Engineer: A nanobody meeting NarL, a transcriptional regulator from Streptomyces, has to cover greasy patches while finding partners for the charges and backbone groups it buries. Which side chains can do both?

The target: MASLLVSASEEVALLDRPPYATSQPDGMPAPLDVAEPVRRGVRVRVRVAVDREGLSFQGRARGLGDLAVQGVQIRVGTDLPTKLITVDRRVTLLPTDAADPTASALVVSDSLLSNALVPLFEAVWERAVPIGSVTHDRITDEDRELLTMLASGLKDEAMARRLDIHVHTVRRRITRLMHALNAETRFQAGVQAALRGWLTV

The starting nanobody, numbered sequentially rather than by an antibody scheme: QVQLQESGGGLVQPGGSLRLSCAASGTDFSIEVMGWYRQAPGKERELVASILFDGRTAYAESVEGRFTISRDNVKNTLYLQMNSLKPEDTAMYYCRDFDTGSWGQGTQVTVSS

Predicted starting complex, target first:
């Protein structure tokens, strides 16, 4: 996979959806990093369509934001048919088993099948919406992360160290979030965030 | 249809400052990922700075600490504050909407003694 991305000269197109492989002790999915071709030059267009279900995974929306600031185009779709990556409209990788995140990849190139998979990506992309439109009515990943830490009982100083930000910033964000949740106590804020589905467990 | 119009370029001496503006229309600016690119003569376009809808930013190593990207969602305007300008910053600067891939027409920045 890494060598295929290095070889990209025109475009990379990716469909991303759960289930994800969990390779870390904290249960977080492996990072999605397809920005290298964009860092080499603006002429390589990188597009990622992520299934809306995938946004409920802790860290995924933040990771997608980190890709977006590097110039990766990101949209959100629903009921994506499979994971898939296509390079230069010519070589496609997809899993041999969509339900098994550790399954082998099938490589399809220079065939009638590879010619069909490009239109599949484009059909998904056309119907998908910009990631900002989905998160417009939602809290940021940073706010979700902060609320999760607050609900677990971390003190403000510990949150600041974990987020690598000043404690004053943590306190200001907590105050804003408590107001948005109509909560007078941190316990109430945790309960309200859980009821709204803002916490990941 | 997204339309982007850059302004604020010009001629400046080394060590000087400029502020670039990019007026956006035809898009929901508040949800857009926006960025500034530059293209020096004989070079490819490169990303200089970008900003997400939630305020997160990223900068090219060559401009970090000297350039600041910001956005005004009320005015639908993207800014690039450029301080401590160097001759190597001489380039045509472009605003870009990352979702559509749309570009502005560019504004020239020239840093010379």
């Amino acid at each position: 996979m890494a060598s295929l991305l290095v070889s990209a000269s025109e475009e990379v197109a990716l469909l991303d959806r759960p289930p994800y492989a969990t390779s870390q002790p904290d249960g977080m999915p492996a990072p999605l990093d397809v920005a290298e071709p964009v860092r080499r030059g603006v002429r390589v267009r990188v597009r990622v369509a992520v299934d809306r279900e995938g946004l409920s995974f802790q860290g995924r929306a933040r990771g997608l934001g980190d890709l977006a600031v590097q110039g990766v185009q990101i949209r959100v779709g629903t009921d994506l048919p499979t994971k898939l990556i296509t390079v230069d409209r010519r070589v496609t990788l997809l899993p041999t088993d969509a339900a098994d995140p550790t399954a082998s990849a099938l490589v399809v190139s220079d065939s009638l099948l590879s010619n069909a998979l490009v239109p599949l990506f484009e059909a998904v992309w056309e119907r998908a919406v910009p990631i900002g439109s989905v998160t417009h009515d939602r809290i940021t990943d940073e706010d979700r992360e902060l609320l999760t830490m607050l609900a677990s009982g971390l003190k403000d100083e510990a949150m600041a160290r974990r987020l690598d930000i000043h404690v004053h910033t943590v306190r200001r964000r907590i105050t804003r979030l408590m107001h948005a949740l109509n909560a007078e106590t941190r316990f109430q804020a945790g309960v309200q965030a859980a009821l709204r589905g803002w916490l990941t467990v | 249809q997204v339309q982007l119009q850059e302004s604020g370029g010009g001629l400046v001496q080394p060590g000087g400052s400029l502020r670039l503006s990019c007026a956006a229309s035809g898009t929901d600016f508040s949800i857009e990922v926006m960025g500034w690119y530059r293209q020096a003569p004989g070079k490819e376009r490169e990303l200089v700075a970008s900003i997400l809808f939630d305020g997160r930013t990223a900068y090219a190593e060559s401009v970090e600490g000297r350039f600041t990207i910001s956005r005004d969602n009320v005015k639908n305007t993207l800014y690039l504050q450029m301080n401590s300008l160097k001759p190597e910053d001489t380039a045509m600067y472009y605003c870009r909407d990352f979702d559509t891939g749309s570009w502005g027409q560019g504004t020239q920045v020239t840093v010379s003694s």

Analyst: Every structure and every effect on binding here comes from computation, not experiment. The starting nanobody has no reliably predicted pose. Each trial mutates the working design, the best nanobody so far.

Engineer: Do S50T and R56Q, both in CDR2, weaken or strengthen binding?

Analyst: They weaken it, in the prediction. One adds a methyl group and the other removes a positive charge, but neither version docks convincingly, so contacts offer no explanation. The starting sequence stays.

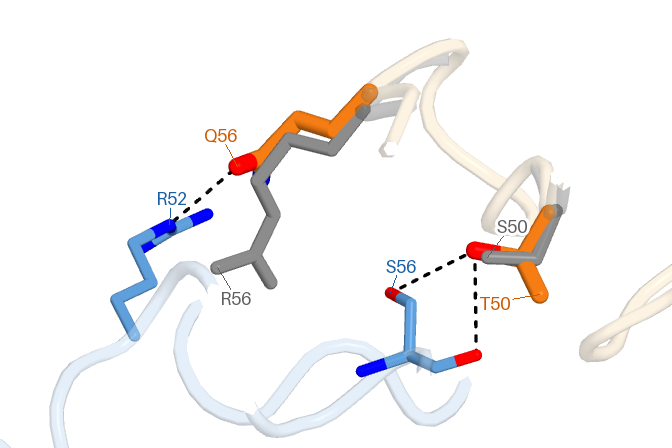
S50T and R56Q overlaid on the variant's pose near target R52 and S56, with old side chains gray, new ones orange and target residues blue. The close-ups each come from a single predicted structure, whose polar contacts are dashed; a bond that most other predictions lack is treated as absent in the text.

Engineer: What would you expect from F53W in CDR2 with F98T in CDR3?

Analyst: Expect much stronger binding. A credible pose appears, with W53 against the target's G65, I131 and T135, and T98 against its G71. Glycines leave backbone exposed, which may suit both a broad indole and a compact threonine, though neither mutation can take sole credit. This becomes the working design.

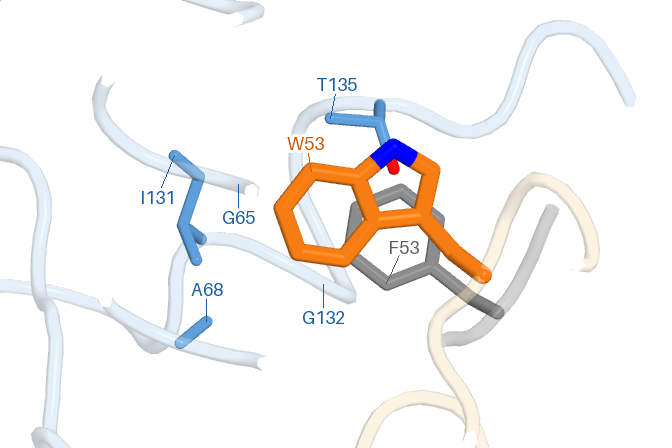
F53W overlaid on the new pose, with target G65, A68, I131, G132 and T135.

Engineer: Does D28S in CDR1, paired with R56F, leave binding unchanged?

Analyst: No, predicted binding drops sharply, and the pose becomes uncertain. D28 has no steady contact, whereas R56 forms a salt bridge with the target's D66, hydrogen-bonds to its R62 backbone and rests on R62 and G65. Phenylalanine can make neither polar bond, so R56F is the likelier cause. Both are discarded.

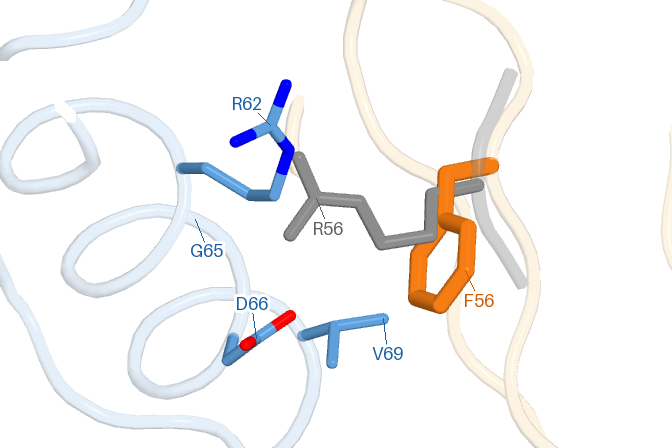
R56F overlaid on the earlier pose, with target R62, G65, D66 and V69.

Engineer: Do W53H and R56H weaken or strengthen it?

Analyst: They greatly weaken predicted binding, leaving no dependable pose. Histidine offers less surface than W53 spreads over the target's G65, I131 and T135. Being short and mostly neutral, it also seems a poor substitute for R56 beside target D66. Neither is kept.

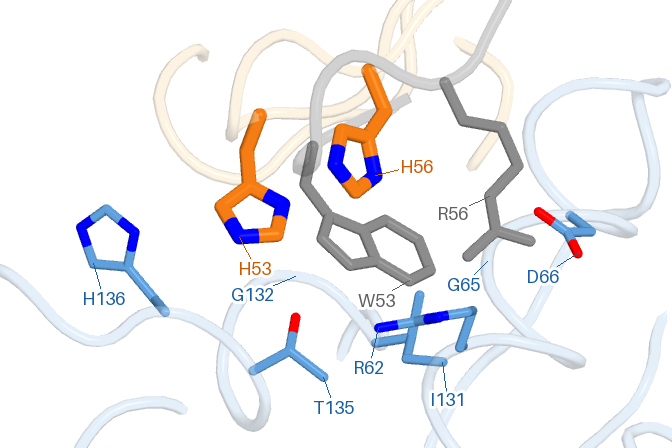
W53H and R56H, with target R62, G65, D66, I131 and T135.

Engineer: What should I expect from T27Q in CDR1 with S50Y?

Analyst: Expect far weaker binding, with no settled pose. T27 has no lasting contact, but S50 sits against the target's V69 and hydrogen-bonds to its backbone. A tyrosine ring probably cannot fit where that small hydroxyl does. The working design stands.

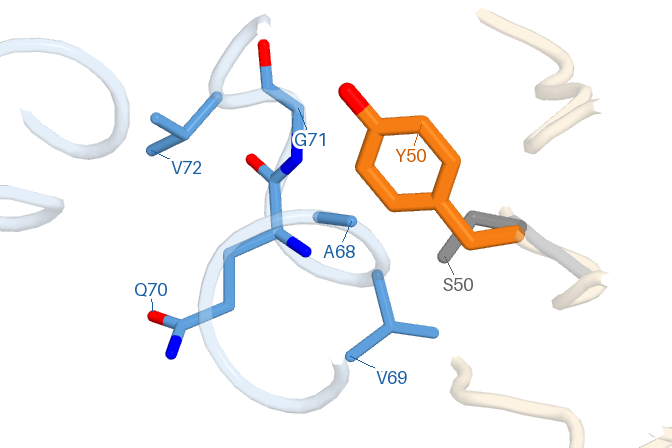
S50Y overlaid on the earlier pose, with target A68 through V72.

Engineer: Does binding stay the same with S50A and, in CDR3, R96K?

Analyst: No, it falls steeply in the model, and docking becomes unreliable. S50 and R96 hydrogen-bond to the target backbone at V69 and G71, respectively. Alanine lacks the hydroxyl, and lysine keeps the charge without arginine's reach and geometry. Either loss could matter, and both mutations are dropped.

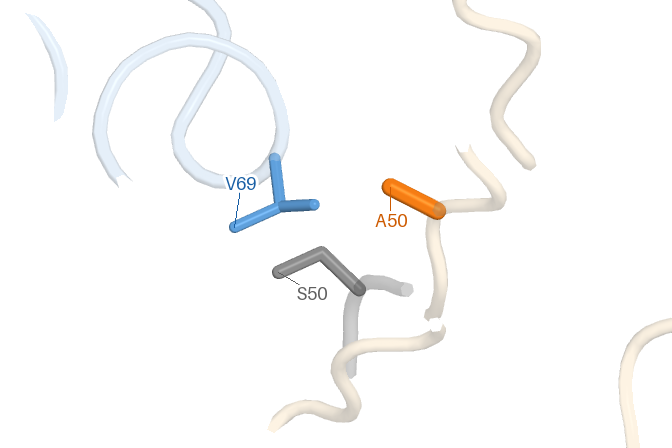
S50A beside target V69.

Engineer: Do V33T in CDR1 and A58L in CDR2 weaken or strengthen binding?

Analyst: They strengthen it, as modelled. A58 meets only the target's V69, while the longer leucine also reaches Q70, plausibly burying more surface. V33 rests on target A68, whereas T33 just grazes A68 and V69.

The pose also shifts. The binder's I31 gains target G132 and S133, while its E32, L47 and W53 lose G132, Q70 and G65, respectively. Credit cannot be divided, and both mutations join the working design.

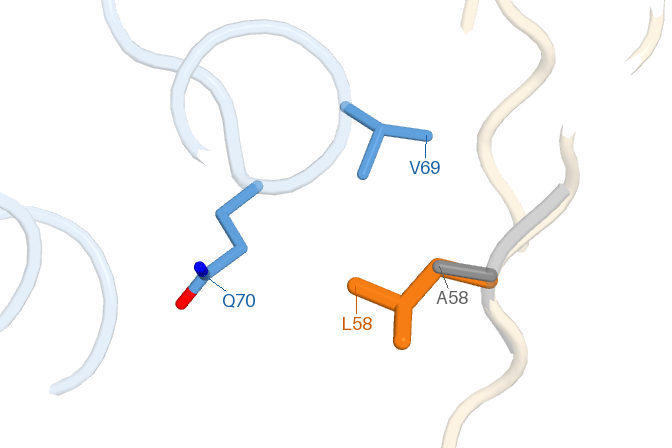
A58L with target V69 and Q70.

Engineer: What would S50A do alongside T57D in CDR2?

Analyst: Expect much weaker binding. A50 loses the hydrogen bond to the target's V69 and hardly meets that residue, while D57 gives up threonine's faint contact there. The binder shifts, its Y37 bonding to the V69 backbone and its I31 leaving target G132 and S133. This second loss with S50A suggests the hydroxyl matters. Neither carries forward.

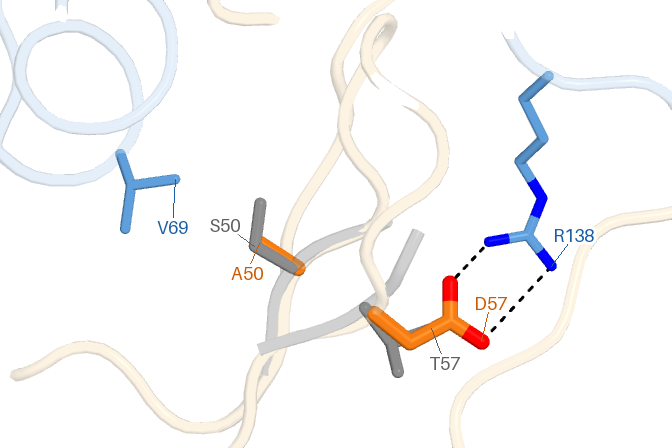
S50A and T57D overlaid on the variant's pose, with target V69 and R138.

Engineer: Do S30D in CDR1 and L52R in CDR2 leave binding unchanged?

Analyst: No, computed binding goes down a long way, although D30 turns a glancing contact with target R138 into a salt bridge. L52 covers the target's G65, A68 and V69, and arginine there loses A68. The binder's R56 also loses its hold on target R62's backbone and G65. A charge on this nonpolar patch probably costs more than the bridge returns, so the pair is set aside.

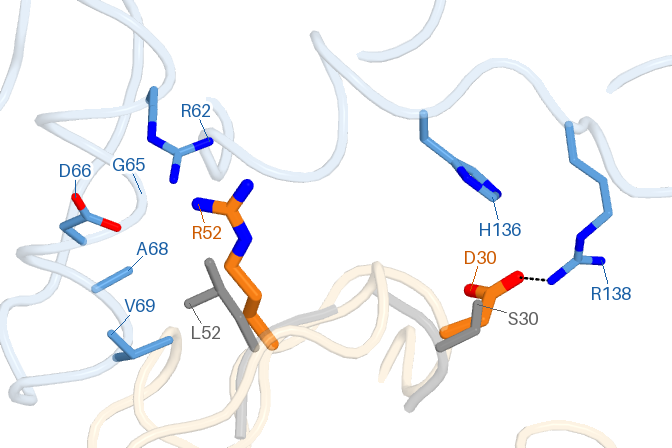
L52R and S30D, with target G65, A68, V69 and R138.

Engineer: Does R56E, with D99Y in CDR3, weaken or strengthen binding?

Analyst: The pair is predicted to weaken it severely, and no clear pose remains. R56 lies near the target's positive R62, but glutamate would swap the salt bridge with D66 for repulsion. D99 only skims target Q73 and R75, so tyrosine's share is unclear. Both are left out.

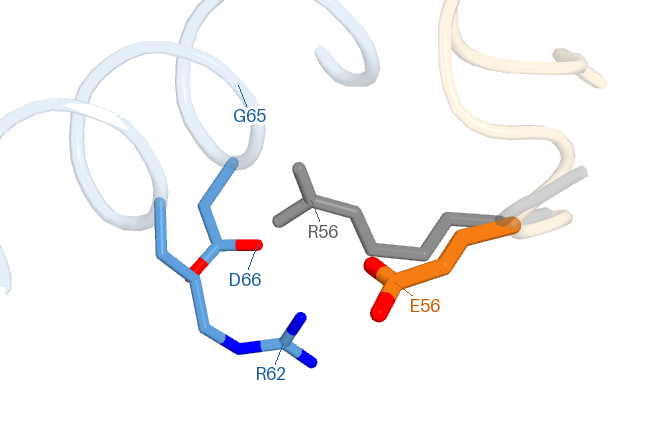
R56E overlaid on the earlier pose, with target R62, G65 and D66.

Engineer: What do you expect from S30R with R96S?

Analyst: Expect a large loss of binding. R96 now only brushes the target's G71 and Q73, and serine loses even that. R30 trades serine's light touch on target R138 for equally light ones on G132 and T135. The pose moves, pulling the binder's I31 off G132 and S133, so R96 may help position the nanobody. The working design is unaltered.

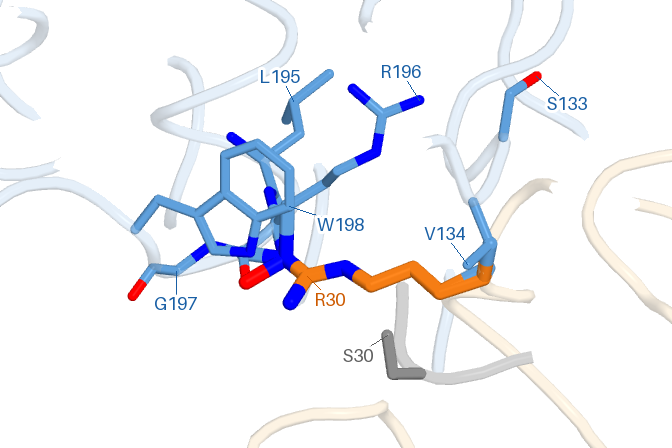
S30R overlaid on the variant's pose, with target S133, V134 and L195 through W198.

Engineer: Is binding unchanged by R56E with G101L in CDR3?

Analyst: No, predicted binding goes down. Where G101 scarcely reaches the target's Q73, leucine lies against both Q73 and R45, and the binder's D99 backbone gains a hydrogen bond to Q73. But E56 loses arginine's bonds and puts a negative charge beside target D66, which probably outweighs those gains. Neither is retained.

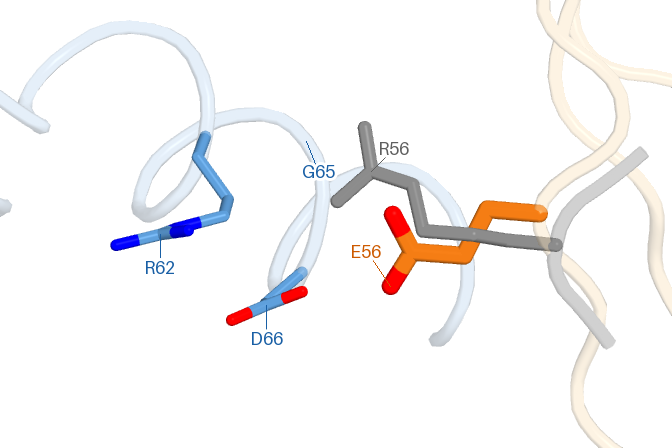
R56E with target R62, G65 and D66.

Engineer: Do S30R and G101D weaken or strengthen binding?

Analyst: They strengthen it, by the prediction. R30 makes no steady contact, and D101 only grazes the target's R45 and Q73, so direct contacts explain little. An acid may suit that arginine's neighborhood, though no salt bridge appears. Elsewhere, the binder's L47 regains target Q70, and its R96 again bonds to the G71 backbone. Both mutations enter the working design.

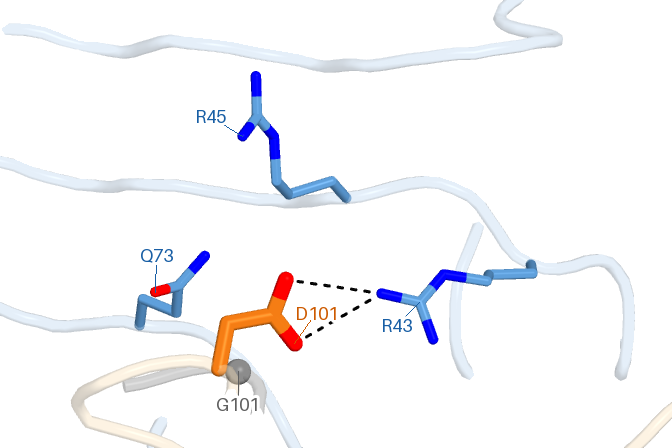
G101D with target R43, R45 and Q73.

Engineer: What would you expect from R56W with D101W?

Analyst: Expect far weaker binding, without a trustworthy pose. Tryptophan cannot replace R56's salt bridge to the target's D66, and the second indole puts bulk where a small acid lies near target R45. Either could be responsible, and neither stays.

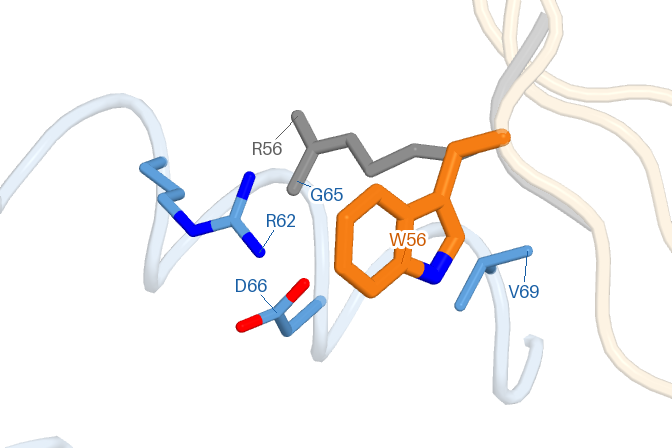
R56W overlaid on the earlier pose, with target R62, G65, D66 and V69.

Engineer: Do I31Y and T33Q, both in CDR1, leave binding unchanged?

Analyst: No, modelled binding declines. Q33 improves on threonine's faint contacts, resting on the target's A68 and hydrogen-bonding to the A68 and V72 backbone. However, Y31 keeps only target G132 and S133, losing isoleucine's contact with H136, and the binder's L47 and R96 let go of Q70 and G71. The new bonds seem to come at the expense of existing ones. The working design holds.

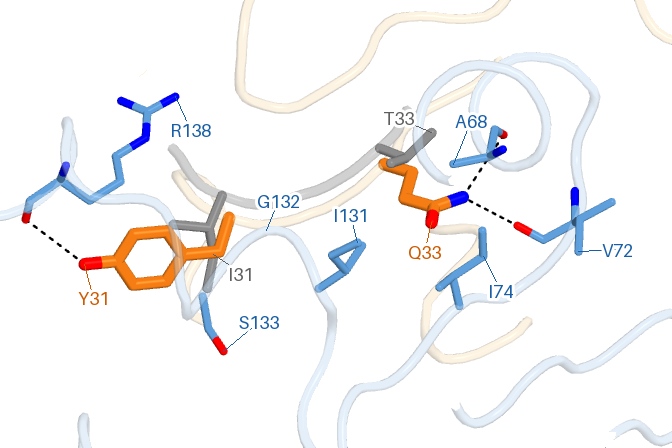
I31Y and T33Q, with target A68, V72, G132 and S133.

Engineer: Do L58P and R96G weaken or strengthen binding?

Analyst: They weaken it heavily in the prediction, leaving the pose unresolved. Proline removes the leucine covering the target's V69 and Q70 and may distort the binder's backbone. Glycine has no side chain to replace R96's bond to target G71. Both are dropped.

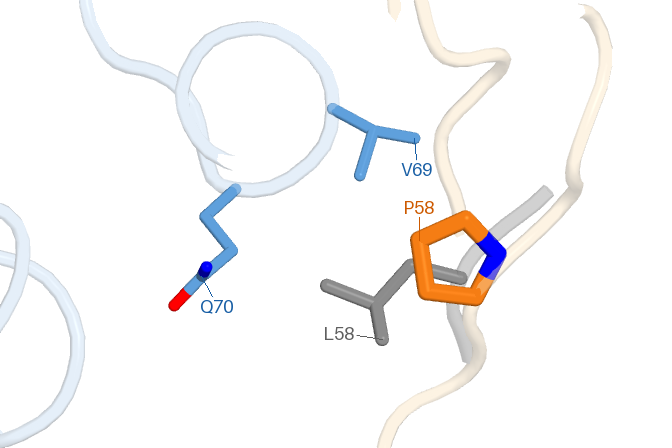
L58P overlaid on the earlier pose, with target V69 and Q70.

Engineer: What should follow from L52K with T100I in CDR3?

Analyst: Expect much weaker binding, again with no reliable docking. T100 is only marginally in touch with the target's Q73, while L52 sits on G65, A68 and V69. Like arginine, lysine brings a charge to that nonpolar surface, making it the likelier cause. The pair is not adopted.

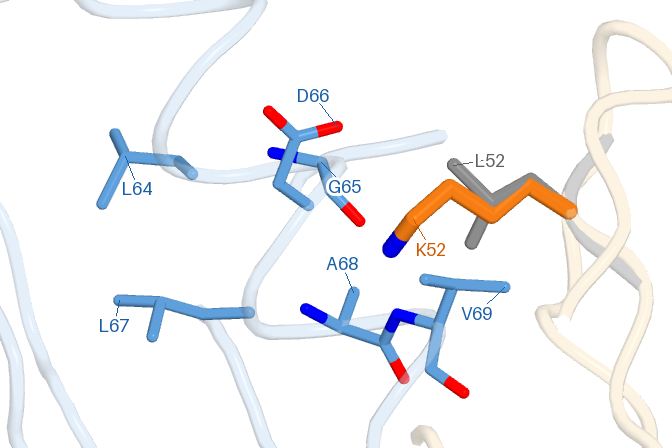
L52K overlaid on the earlier pose, with target L64 through V69.

Engineer: Does binding hold steady with R30W and I31N?

Analyst: No, computed binding falls. Unlike R30, tryptophan settles against the target's H136, and the binder's D28 gains a salt bridge with target R176. Yet N31 merely brushes H136 and R176, giving up isoleucine's packing on G132, S133 and H136. That loss probably dominates, and neither mutation is kept.

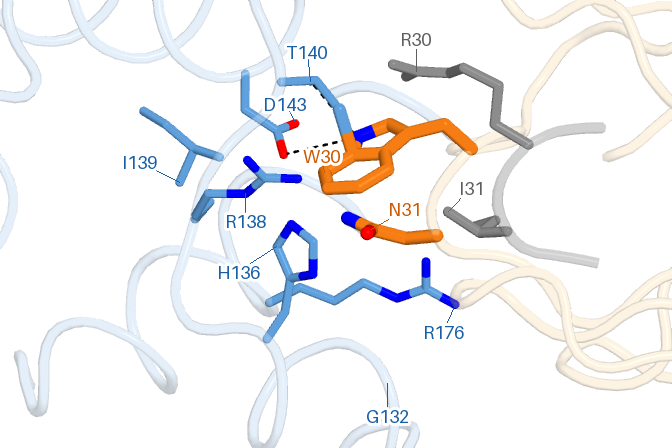
R30W and I31N, with target G132, H136 and R176.

Engineer: Which design comes out best overall?

Analyst: The one carrying S30R, V33T, F53W, A58L, F98T and G101D. It is predicted to bind far better than the start, with moderate confidence in its interface.

Its sequence: QVQLQESGGGLVQPGGSLRLSCAASGTDFRIETMGWYRQAPGKERELVASILWDGRTLYAESVEGRFTISRDNVKNTLYLQMNSLKPEDTAMYYCRDTDTDSWGQGTQVTVSS

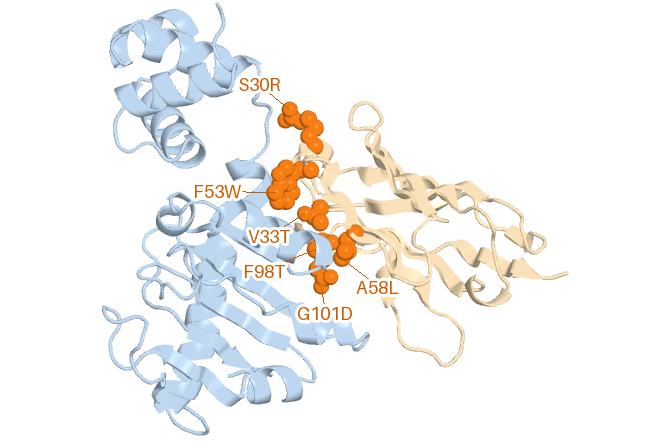
The final complex, with the target pale blue, the binder pale orange and side chains that differ from the start as orange spheres.

Engineer: So what does this target want from a binder?

Analyst: The predictions favor a CDR2 that hugs the target's helix around G65 and V69. That means nonpolar leucines at binder positions 52 and 58, a small hydroxyl at 50 for the V69 backbone, and arginine at 56 for D66 and the R62 backbone. Tryptophan at 53 covers target I131 and G132 and hydrogen-bonds to T135, while isoleucine at 31 extends the packing to S133 and H136. In CDR3, arginine at 96 and a compact threonine at 98 hold target G71.

They disfavor positive charge at binder position 52, bulk or a missing hydroxyl at 50, and the replacements tried for R56, R96 and I31. An extra peripheral salt bridge is not expected to repay lost central contacts. Since every mutation comes paired, these preferences for single positions remain inferences.